# Fitting a minibinder to a Snodgrassella DUF1828 protein

How does a small helical protein cover a surface that is both oily and charged? This site on a DUF1828 domain-containing protein from Snodgrassella mixes leucines and aromatic rings with arginines, lysines and acidic residues. A binder has to shield the nonpolar parts from water while leaving charged groups with partners or solvent.

Target sequence: MTNNEELTLTEDDWEIERRDDGRILLFSPYKIVSGENFCLFLTVNDEEFYLTDDNYVAMTFSQRGWDIPEEVIDELNSWASAKYKYARLTSSGEIIASSGSGNRWALLIAVNEARLLATLMRVKYYIRNRKDLCRTLLQDGL

Starting binder, 86 residues: MEELLKKLKKKLKEAMKKSDKIDQEEAEEYMDFLEAIFKAAKKEGNKKFVNVVKSPLDYAKNGIDIDPSDVLTIALFVLNEKEELE

Predicted complex (target, then binder):
Amino acid sequence: MTNNEELTLTEDDWEIERRDDGRILLFSPYKIVSGENFCLFLTVNDEEFYLTDDNYVAMTFSQRGWDIPEEVIDELNSWASAKYKYARLTSSGEIIASSGSGNRWALLIAVNEARLLATLMRVKYYIRNRKDLCRTLLQDGL
Amino acid sequence: MEELLKKLKKKLKEAMKKSDKIDQEEAEEYMDFLEAIFKAAKKEGNKKFVNVVKSPLDYAKNGIDIDPSDVLTIALFVLNEKEELE
Repeated sequence: MTNNEELTLTEDDWEIERRDDGRILLFSPYKIVSGENFCLFLTVNDEEFYLTDDNYVAMTFSQRGWDIPEEVIDELNSWASAKYKYARLTSSGEIIASSGSGNRWALLIAVNEARLLATLMRVKYYIRNRKDLCRTLLQDGL
Repeated sequence: MEELLKKLKKKLKEAMKKSDKIDQEEAEEYMDFLEAIFKAAKKEGNKKFVNVVKSPLDYAKNGIDIDPSDVLTIALFVLNEKEELE
């Protein structure tokens, strides 16, 4: 797209890589609590797609001593049901999104919804661990 | 936007010195800051930061059982995200 320079400032920031297991890795510029980039694995079959974070976001919380409670998962799924078309959490806190119509538009919406849900999971983590944010931002000269 | 972020940071530092508990009126002030920052980010074309702020702001406004201290935490989170994107 030759006239996409002003439109491409952030839209093409996601990188795509084919994995050895046959899935497509979608590598985002957005951070998760470990400081690593948020990633999604994509499976496409005919006109269907399936996105998952392989439970990685929730695992990074668990490595830091916070197993996401069932009531938090239920709350975030209530939010997702009201606001999102595709993205949800599994009972283990895995971010998933799927559609029986794998057109490019539906996929782009689903990817964005999954990222937004990952952001809210980080918010919930920091609500529990506010001291870590305060120490980093307010006391270290910032 | 940078001036708004500096003001928010200063306000948060003062709040954390006194107590990490705030009342609803103070929470509304943080909400106003977050909305102003969101609008400024959109005006400046900072799409990544807009995308980072949108969900936390919407959640702070419309989430179930969000208490004032959660709003304070969301404001801290937004500052952290700005720094991580830079």

All structures and outcomes here are computed, and only experiments could confirm them. Each trial mutates the incumbent, the best design so far. Target residues are marked as such, and all others belong to the binder.

## Trial 1: N51F

N51, on helix 3, hydrogen-bonds to target Y30 and has a backbone hydrogen bond with target R115. What happens with phenylalanine?

Prediction: The variant scores level with the incumbent and is not kept. F51 lies against target N112 and R115, and this packing may offset the lost hydrogen bonds.

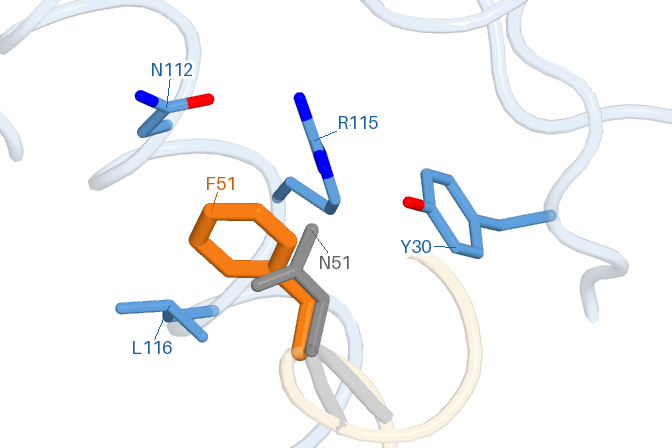
N51F near target Y30, N112 and R115, with the old side chain gray, the new one orange and target residues blue. These views use one predicted model apiece and draw its polar contacts as dashes; a bond that most other predictions lack is treated as absent in the text.

## Trial 2: I64M

Loop residue I64 only grazes target E75. Does a longer, more flexible methionine matter?

Prediction: The score hardly moves, and I64 stays. Methionine also just brushes target E75, suggesting that this position is peripheral.

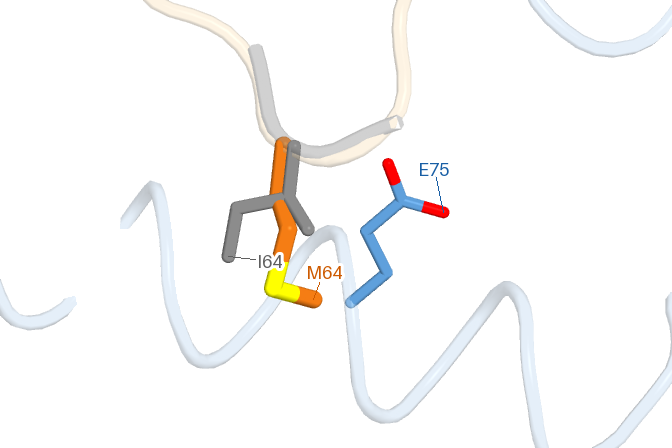
I64M beside target E75.

## Trial 3: K48R

K48, on helix 3, forms a salt bridge with target D13 and rests on target P29. How does arginine compare?

Prediction: The two score about equally, so lysine remains. R48 keeps these contacts and adds target Y30. Either positive side chain seems to suit this acidic neighbor.

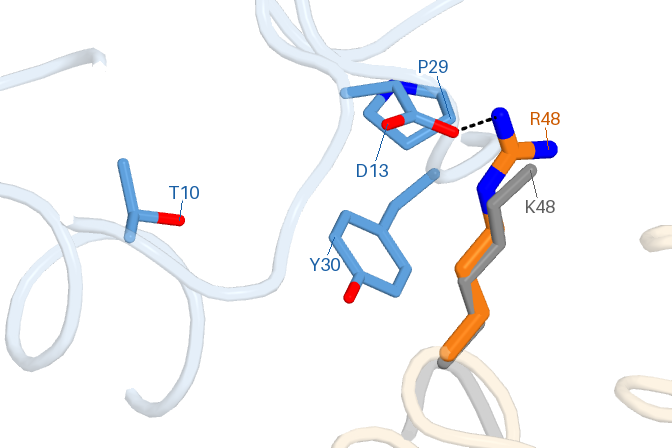
K48R with target D13, P29 and Y30.

## Trial 4: N51K

N51 makes polar contacts with target Y30 and R115. What does a positive charge do here?

Prediction: The result is a tie, and the incumbent stands. K51 trades its hydrogen bonds for salt bridges with target E11 and D12, while K48 leaves target P29 and S55 leaves target L120. Gains and losses may cancel.

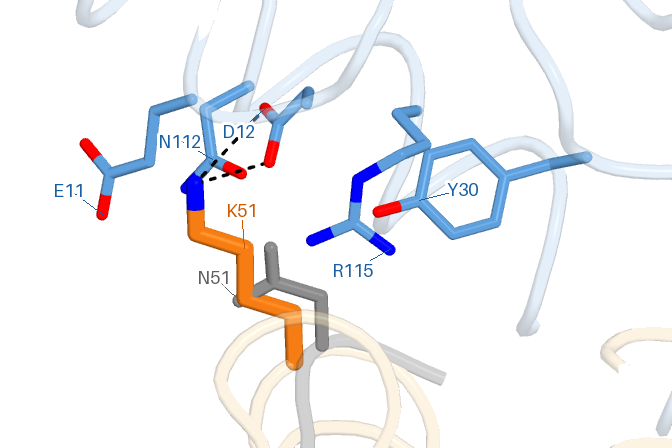
N51K among target E11, D12, Y30 and R115.

## Trial 5: E84L

E84, on helix 4, touches target K31 and pairs with the charge of target R122. What follows from a nonpolar replacement?

Prediction: The score is essentially unchanged, and E84 is retained. Leucine still touches target K31 but cannot form the salt bridge, which therefore appears dispensable.

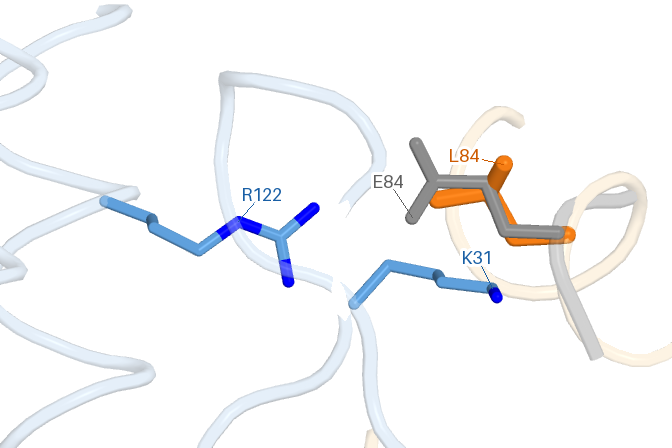
E84L near target K31 and R122.

## Trial 6: L76Y

L76, on helix 4, sits against target R130, L133 and L138. How does a larger, aromatic side chain fare?

Prediction: It scores alongside the incumbent and is set aside. Y76 contacts target Y126, L133 and L137, and N80 loses target L133. The ring seems to redistribute packing without improving it.

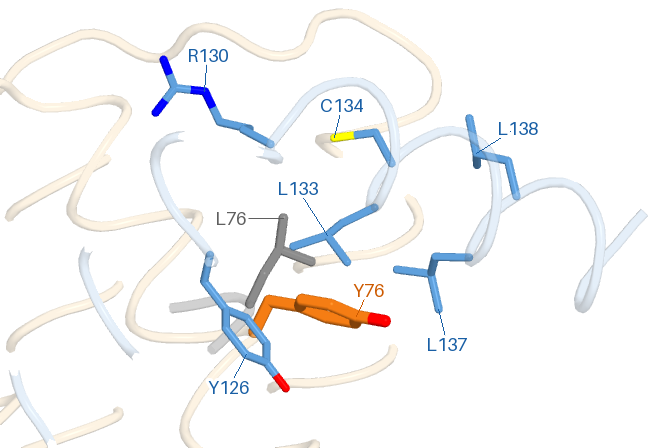
L76Y with target Y126, R130, L133, L137 and L138.

## Trial 7: K9A, L12R, L72I and T73A

On helix 1, K9 and L12 skim target L138. On helix 4, L72 meets target R130, while T73 hydrogen-bonds to that arginine and touches target Y126 and I127. What do these mutations do together?

Prediction: The variant scores far below the incumbent and is dropped. No reliable binding arrangement emerges, so there are no new contacts to read. Arginine at 12 might disturb nonpolar packing, but no single mutation can be blamed.

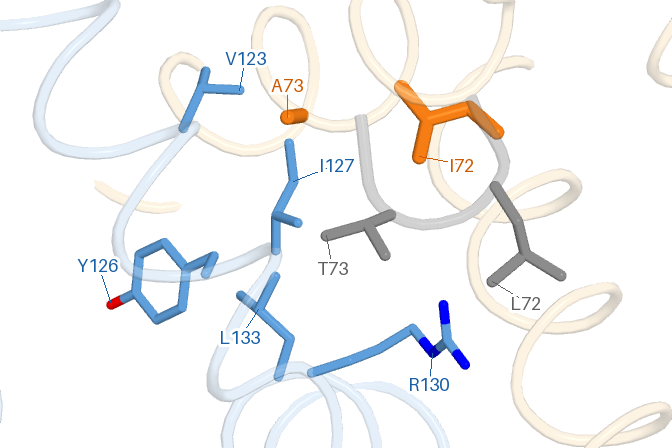
T73A and L72I near target Y126, I127 and R130, with the variant overlaid on the earlier design's pose.

## Trial 8: S55T

S55, on helix 3, lies against target L116 and L120. What does an extra methyl group do?

Prediction: S55T scores above the incumbent and replaces it. T55 keeps target L120 but loses L116, so the contacts alone do not explain the gain. A slightly more nonpolar side chain may suit this leucine surface.

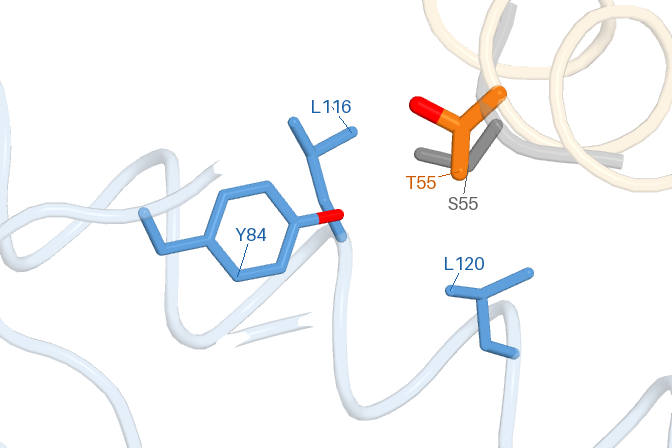
S55T beside target L116 and L120.

## Trial 9: K13F, T55I, E83T and E84S

K13 touches target L137, and T55 touches target L120. E83 lies near the like charge of target D140, while E84 forms its salt bridge with target R122. What is the effect of replacing them all?

Prediction: This combination scores below the incumbent and is discarded. I55 contacts target L116 and L120, but F13 and T83 find no stable partner, and S84 only skims target K31. These losses may outweigh any relief of charge repulsion, though the individual effects are unresolved.

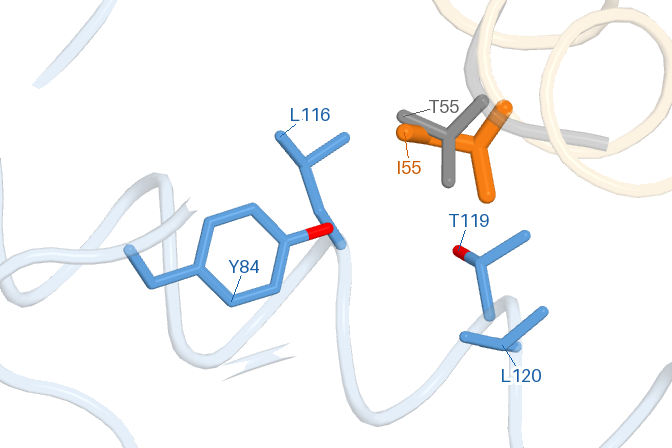
T55I near target L116, T119 and L120.

## Trial 10: S69N

S69, on helix 4, makes only glancing contact with target R130. Does an amide change anything?

Prediction: The score holds steady, and serine stays. N69 is just as marginal, so the position probably contributes little with either residue.

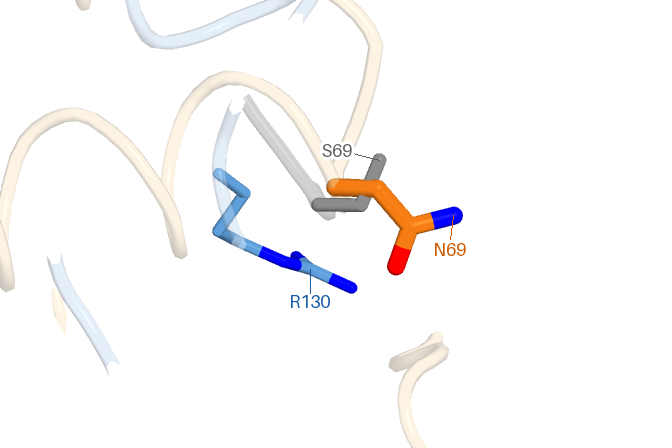
S69N beside target R130.

## Trial 11: N80D

N80, on helix 4, rests against target L133. How does its negatively charged counterpart do?

Prediction: It scores on a par with the incumbent and is not adopted. D80 hydrogen-bonds to target Y126, and D70 gains a salt bridge with target R130. L72 and L76 lose that arginine, perhaps evening the balance.

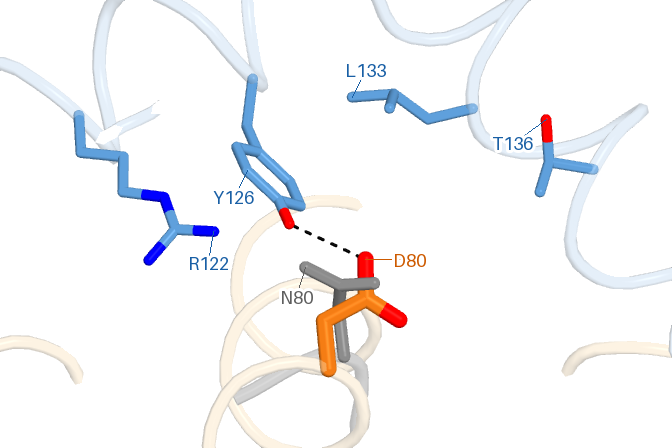
N80D near target Y126 and L133.

## Trial 12: T73G

T73 presses against target Y126, I127 and R130. What happens when its side chain is removed?

Prediction: The variant scores above the incumbent and takes over. G73 only brushes those residues, but K9 and L12 now pack against target L138, and M16 reaches target K131. Glycine usually destabilizes a helix, yet here the freed space may let helix 1 settle closer to the target.

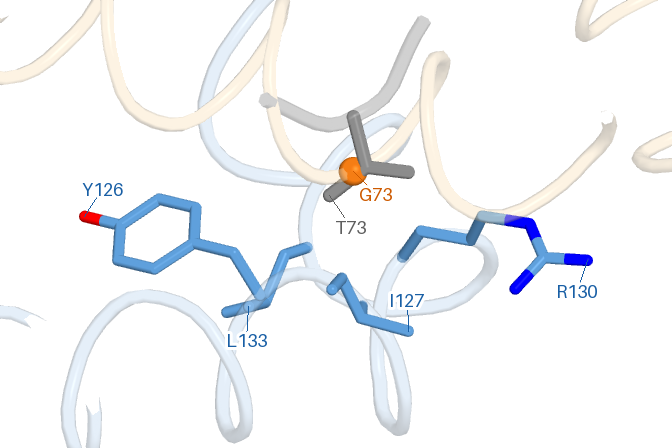
T73G facing target Y126, I127 and R130.

## Trial 13: F77N

F77, on helix 4, spans target T119, R122, V123 and Y126. How does a small polar residue perform there?

Prediction: F77N scores below the incumbent, so phenylalanine stays. N77 hydrogen-bonds to target R122 and touches Y126, but gives up target T119 and V123. The hydrogen bond apparently cannot replace the ring's broad nonpolar coverage.

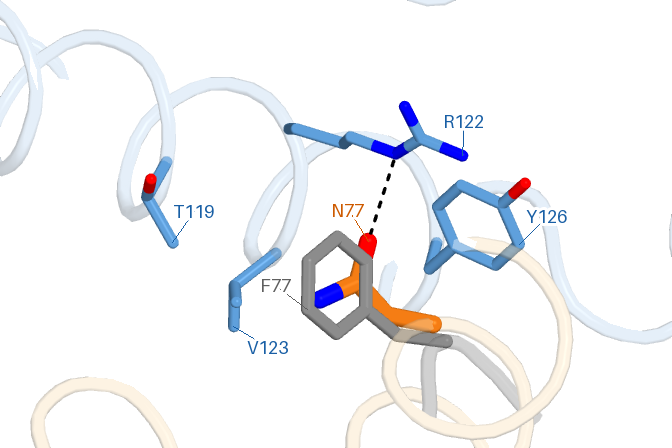
F77N among target T119, R122, V123 and Y126.

## Trial 14: K13H, P56A, D70E and F77I

K13 contacts target L138 and forms a salt bridge with target D140. P56 touches target V123, D70 touches target I127, and F77 covers the patch from target T119 to Y126. How does this set fare?

Prediction: It scores far below the incumbent and is rejected, with no dependable placement on the target. Losing the ring at 77 is a plausible contributor, given trial 13, but the other mutations may share responsibility.

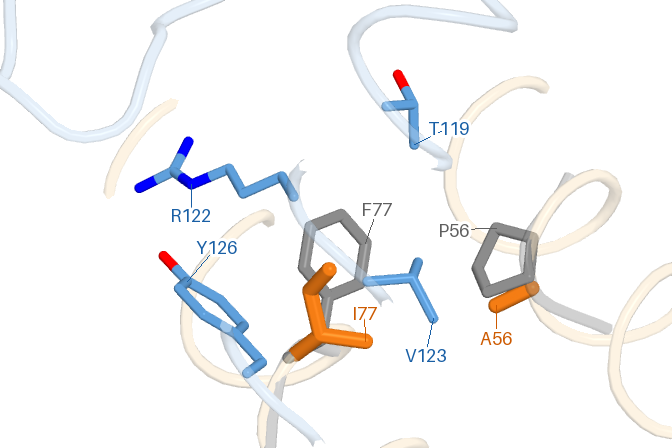
F77I and P56A near target T119, R122, V123 and Y126, with the variant overlaid on the earlier design's pose.

## Trial 15: P56L

P56, on helix 3, sits against target V123. What does leucine's extra bulk bring?

Prediction: The score barely shifts, and proline remains. L56 keeps target V123, and K48 gains target Y30, but T55 loses target T119 and L120. The bulk seems tolerated without a net benefit.

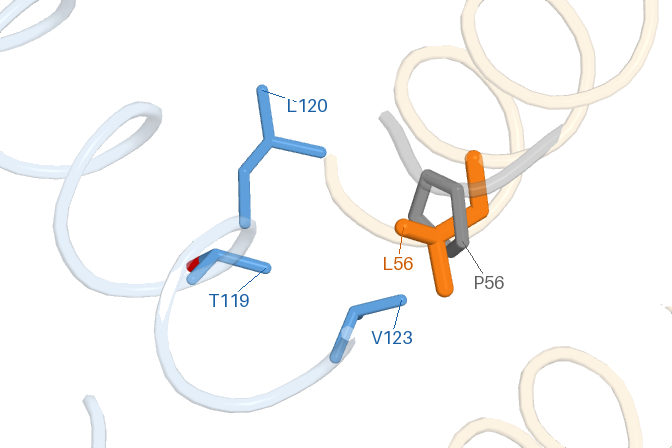
P56L near target T119, L120 and V123.

## Trial 16: L76Y

With T55 and G73 in place, L76 contacts target Y126, L133, C134, L137 and L138. What does tyrosine do in this setting?

Prediction: This time it scores below the incumbent, and leucine stays. Y76 hydrogen-bonds to the backbone of target L133, but it loses target L138, as do K9 and L12. The ring may upset the helix 1 packing gained with G73, which would explain why it cost nothing in trial 6.

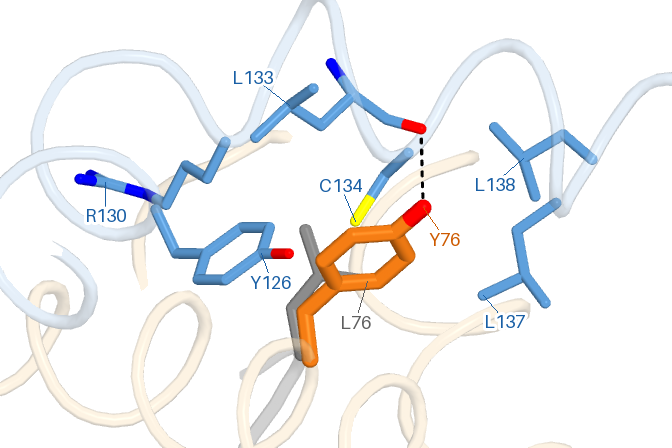
L76Y with target Y126, L133, C134, L137 and L138.

## Trial 17: M16F, N51K, P56A and N80D

M16, on helix 1, touches target R130, K131 and C134. N51 hydrogen-bonds to target Y30, P56 meets target V123, and N80 hydrogen-bonds to target Y126. What is the combined effect?

Prediction: The variant scores above the incumbent, and all four mutations carry forward. F16 lies on target R130 and C134, and K51 forms salt bridges with target E11 and D12. A56 just skims target V123, while D80 keeps the hydrogen bond.

Aromatic packing and charge pairing may both help, but no mutation can take the credit. N51K and N80D were each neutral in earlier designs, and the other two are never tested alone.

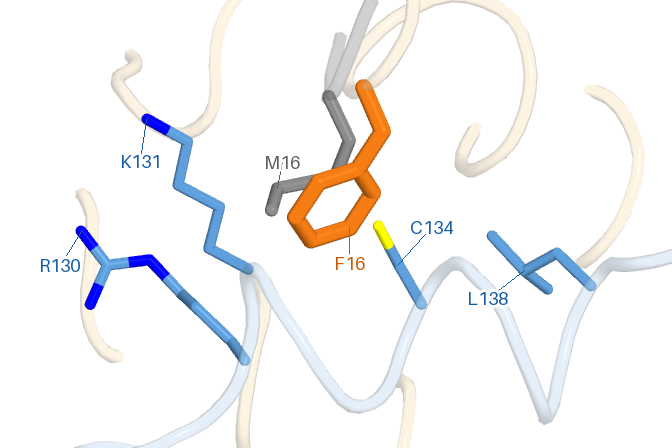
M16F near target R130, K131 and C134.

## Trial 18: L12A, F16D, D58E and F77K

L12 packs against target L138, F16 against target R130 and C134, and F77 against the patch around target V123. D58, on helix 3, grazes target W79. What results from these substitutions?

Prediction: The score falls far below the incumbent's, and the variant is dropped. It has no convincing bound arrangement. Shrinking a leucine and swapping aromatic rings for charges probably removes too much nonpolar surface, although the effects cannot be separated.

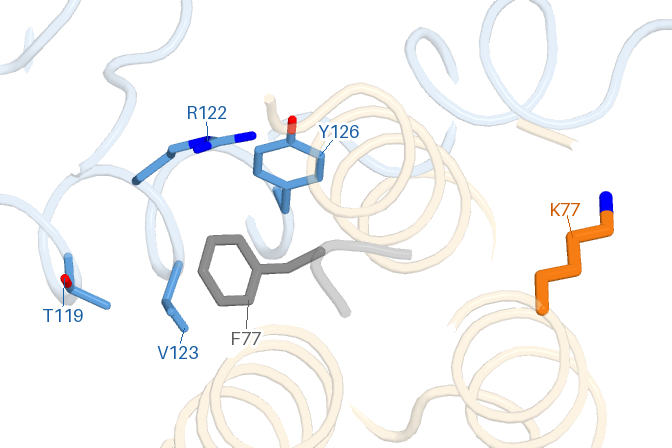
F77K near target T119, R122, V123 and Y126, with the variant overlaid on the earlier design's pose.

## The resulting design

The best design comes from trial 17 and carries M16F, N51K, S55T, P56A, T73G and N80D. It scores far above the starting binder, and its interface is predicted with confidence.

Final sequence: MEELLKKLKKKLKEAFKKSDKIDQEEAEEYMDFLEAIFKAAKKEGNKKFVKVVKTALDYAKNGIDIDPSDVLGIALFVLDEKEELE

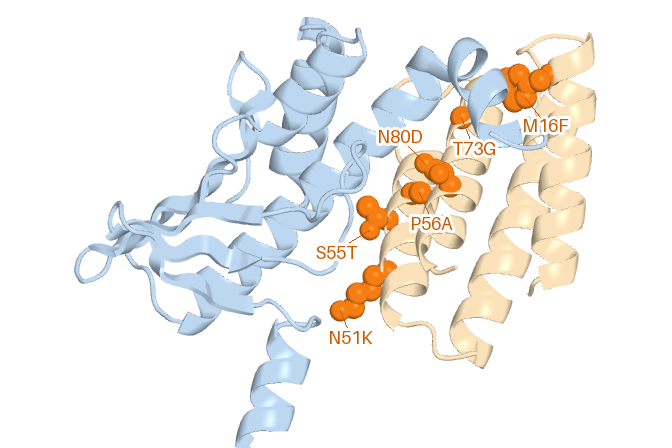
The final complex, with the target pale blue, the binder pale orange and side chains that differ from the start as orange spheres.

## What this target wants from a binder

The predictions favor nonpolar coverage of the target's helices, with carefully sized side chains. On helix 4, they favor phenylalanine at 77 over target T119, R122, V123 and Y126, and leucine at 76 against target C134, L137 and L138. At 73, glycine does better than threonine, apparently by making room.

On helix 1, L12 and F16 cover target L138 and C134. On helix 3, threonine is preferred to serine at 55, facing target L116 and L120. Y59, never varied, packs against target W79 and L120 and hydrogen-bonds to target K124.

Polar partners complete the modelled interface: K51 with target E11 and D12, D20 with target R130, D80 with target Y126, and E81 with target R122. Added charge pairs alone bring no clear gain, and positions 48, 56, 64, 69 and 84 tolerate the single mutations tried.

The predictions argue against a small polar residue at 77, against tyrosine at 76 in the design carrying G73, and against combinations that shrink or add charge to the nonpolar residues at 12, 16 and 77.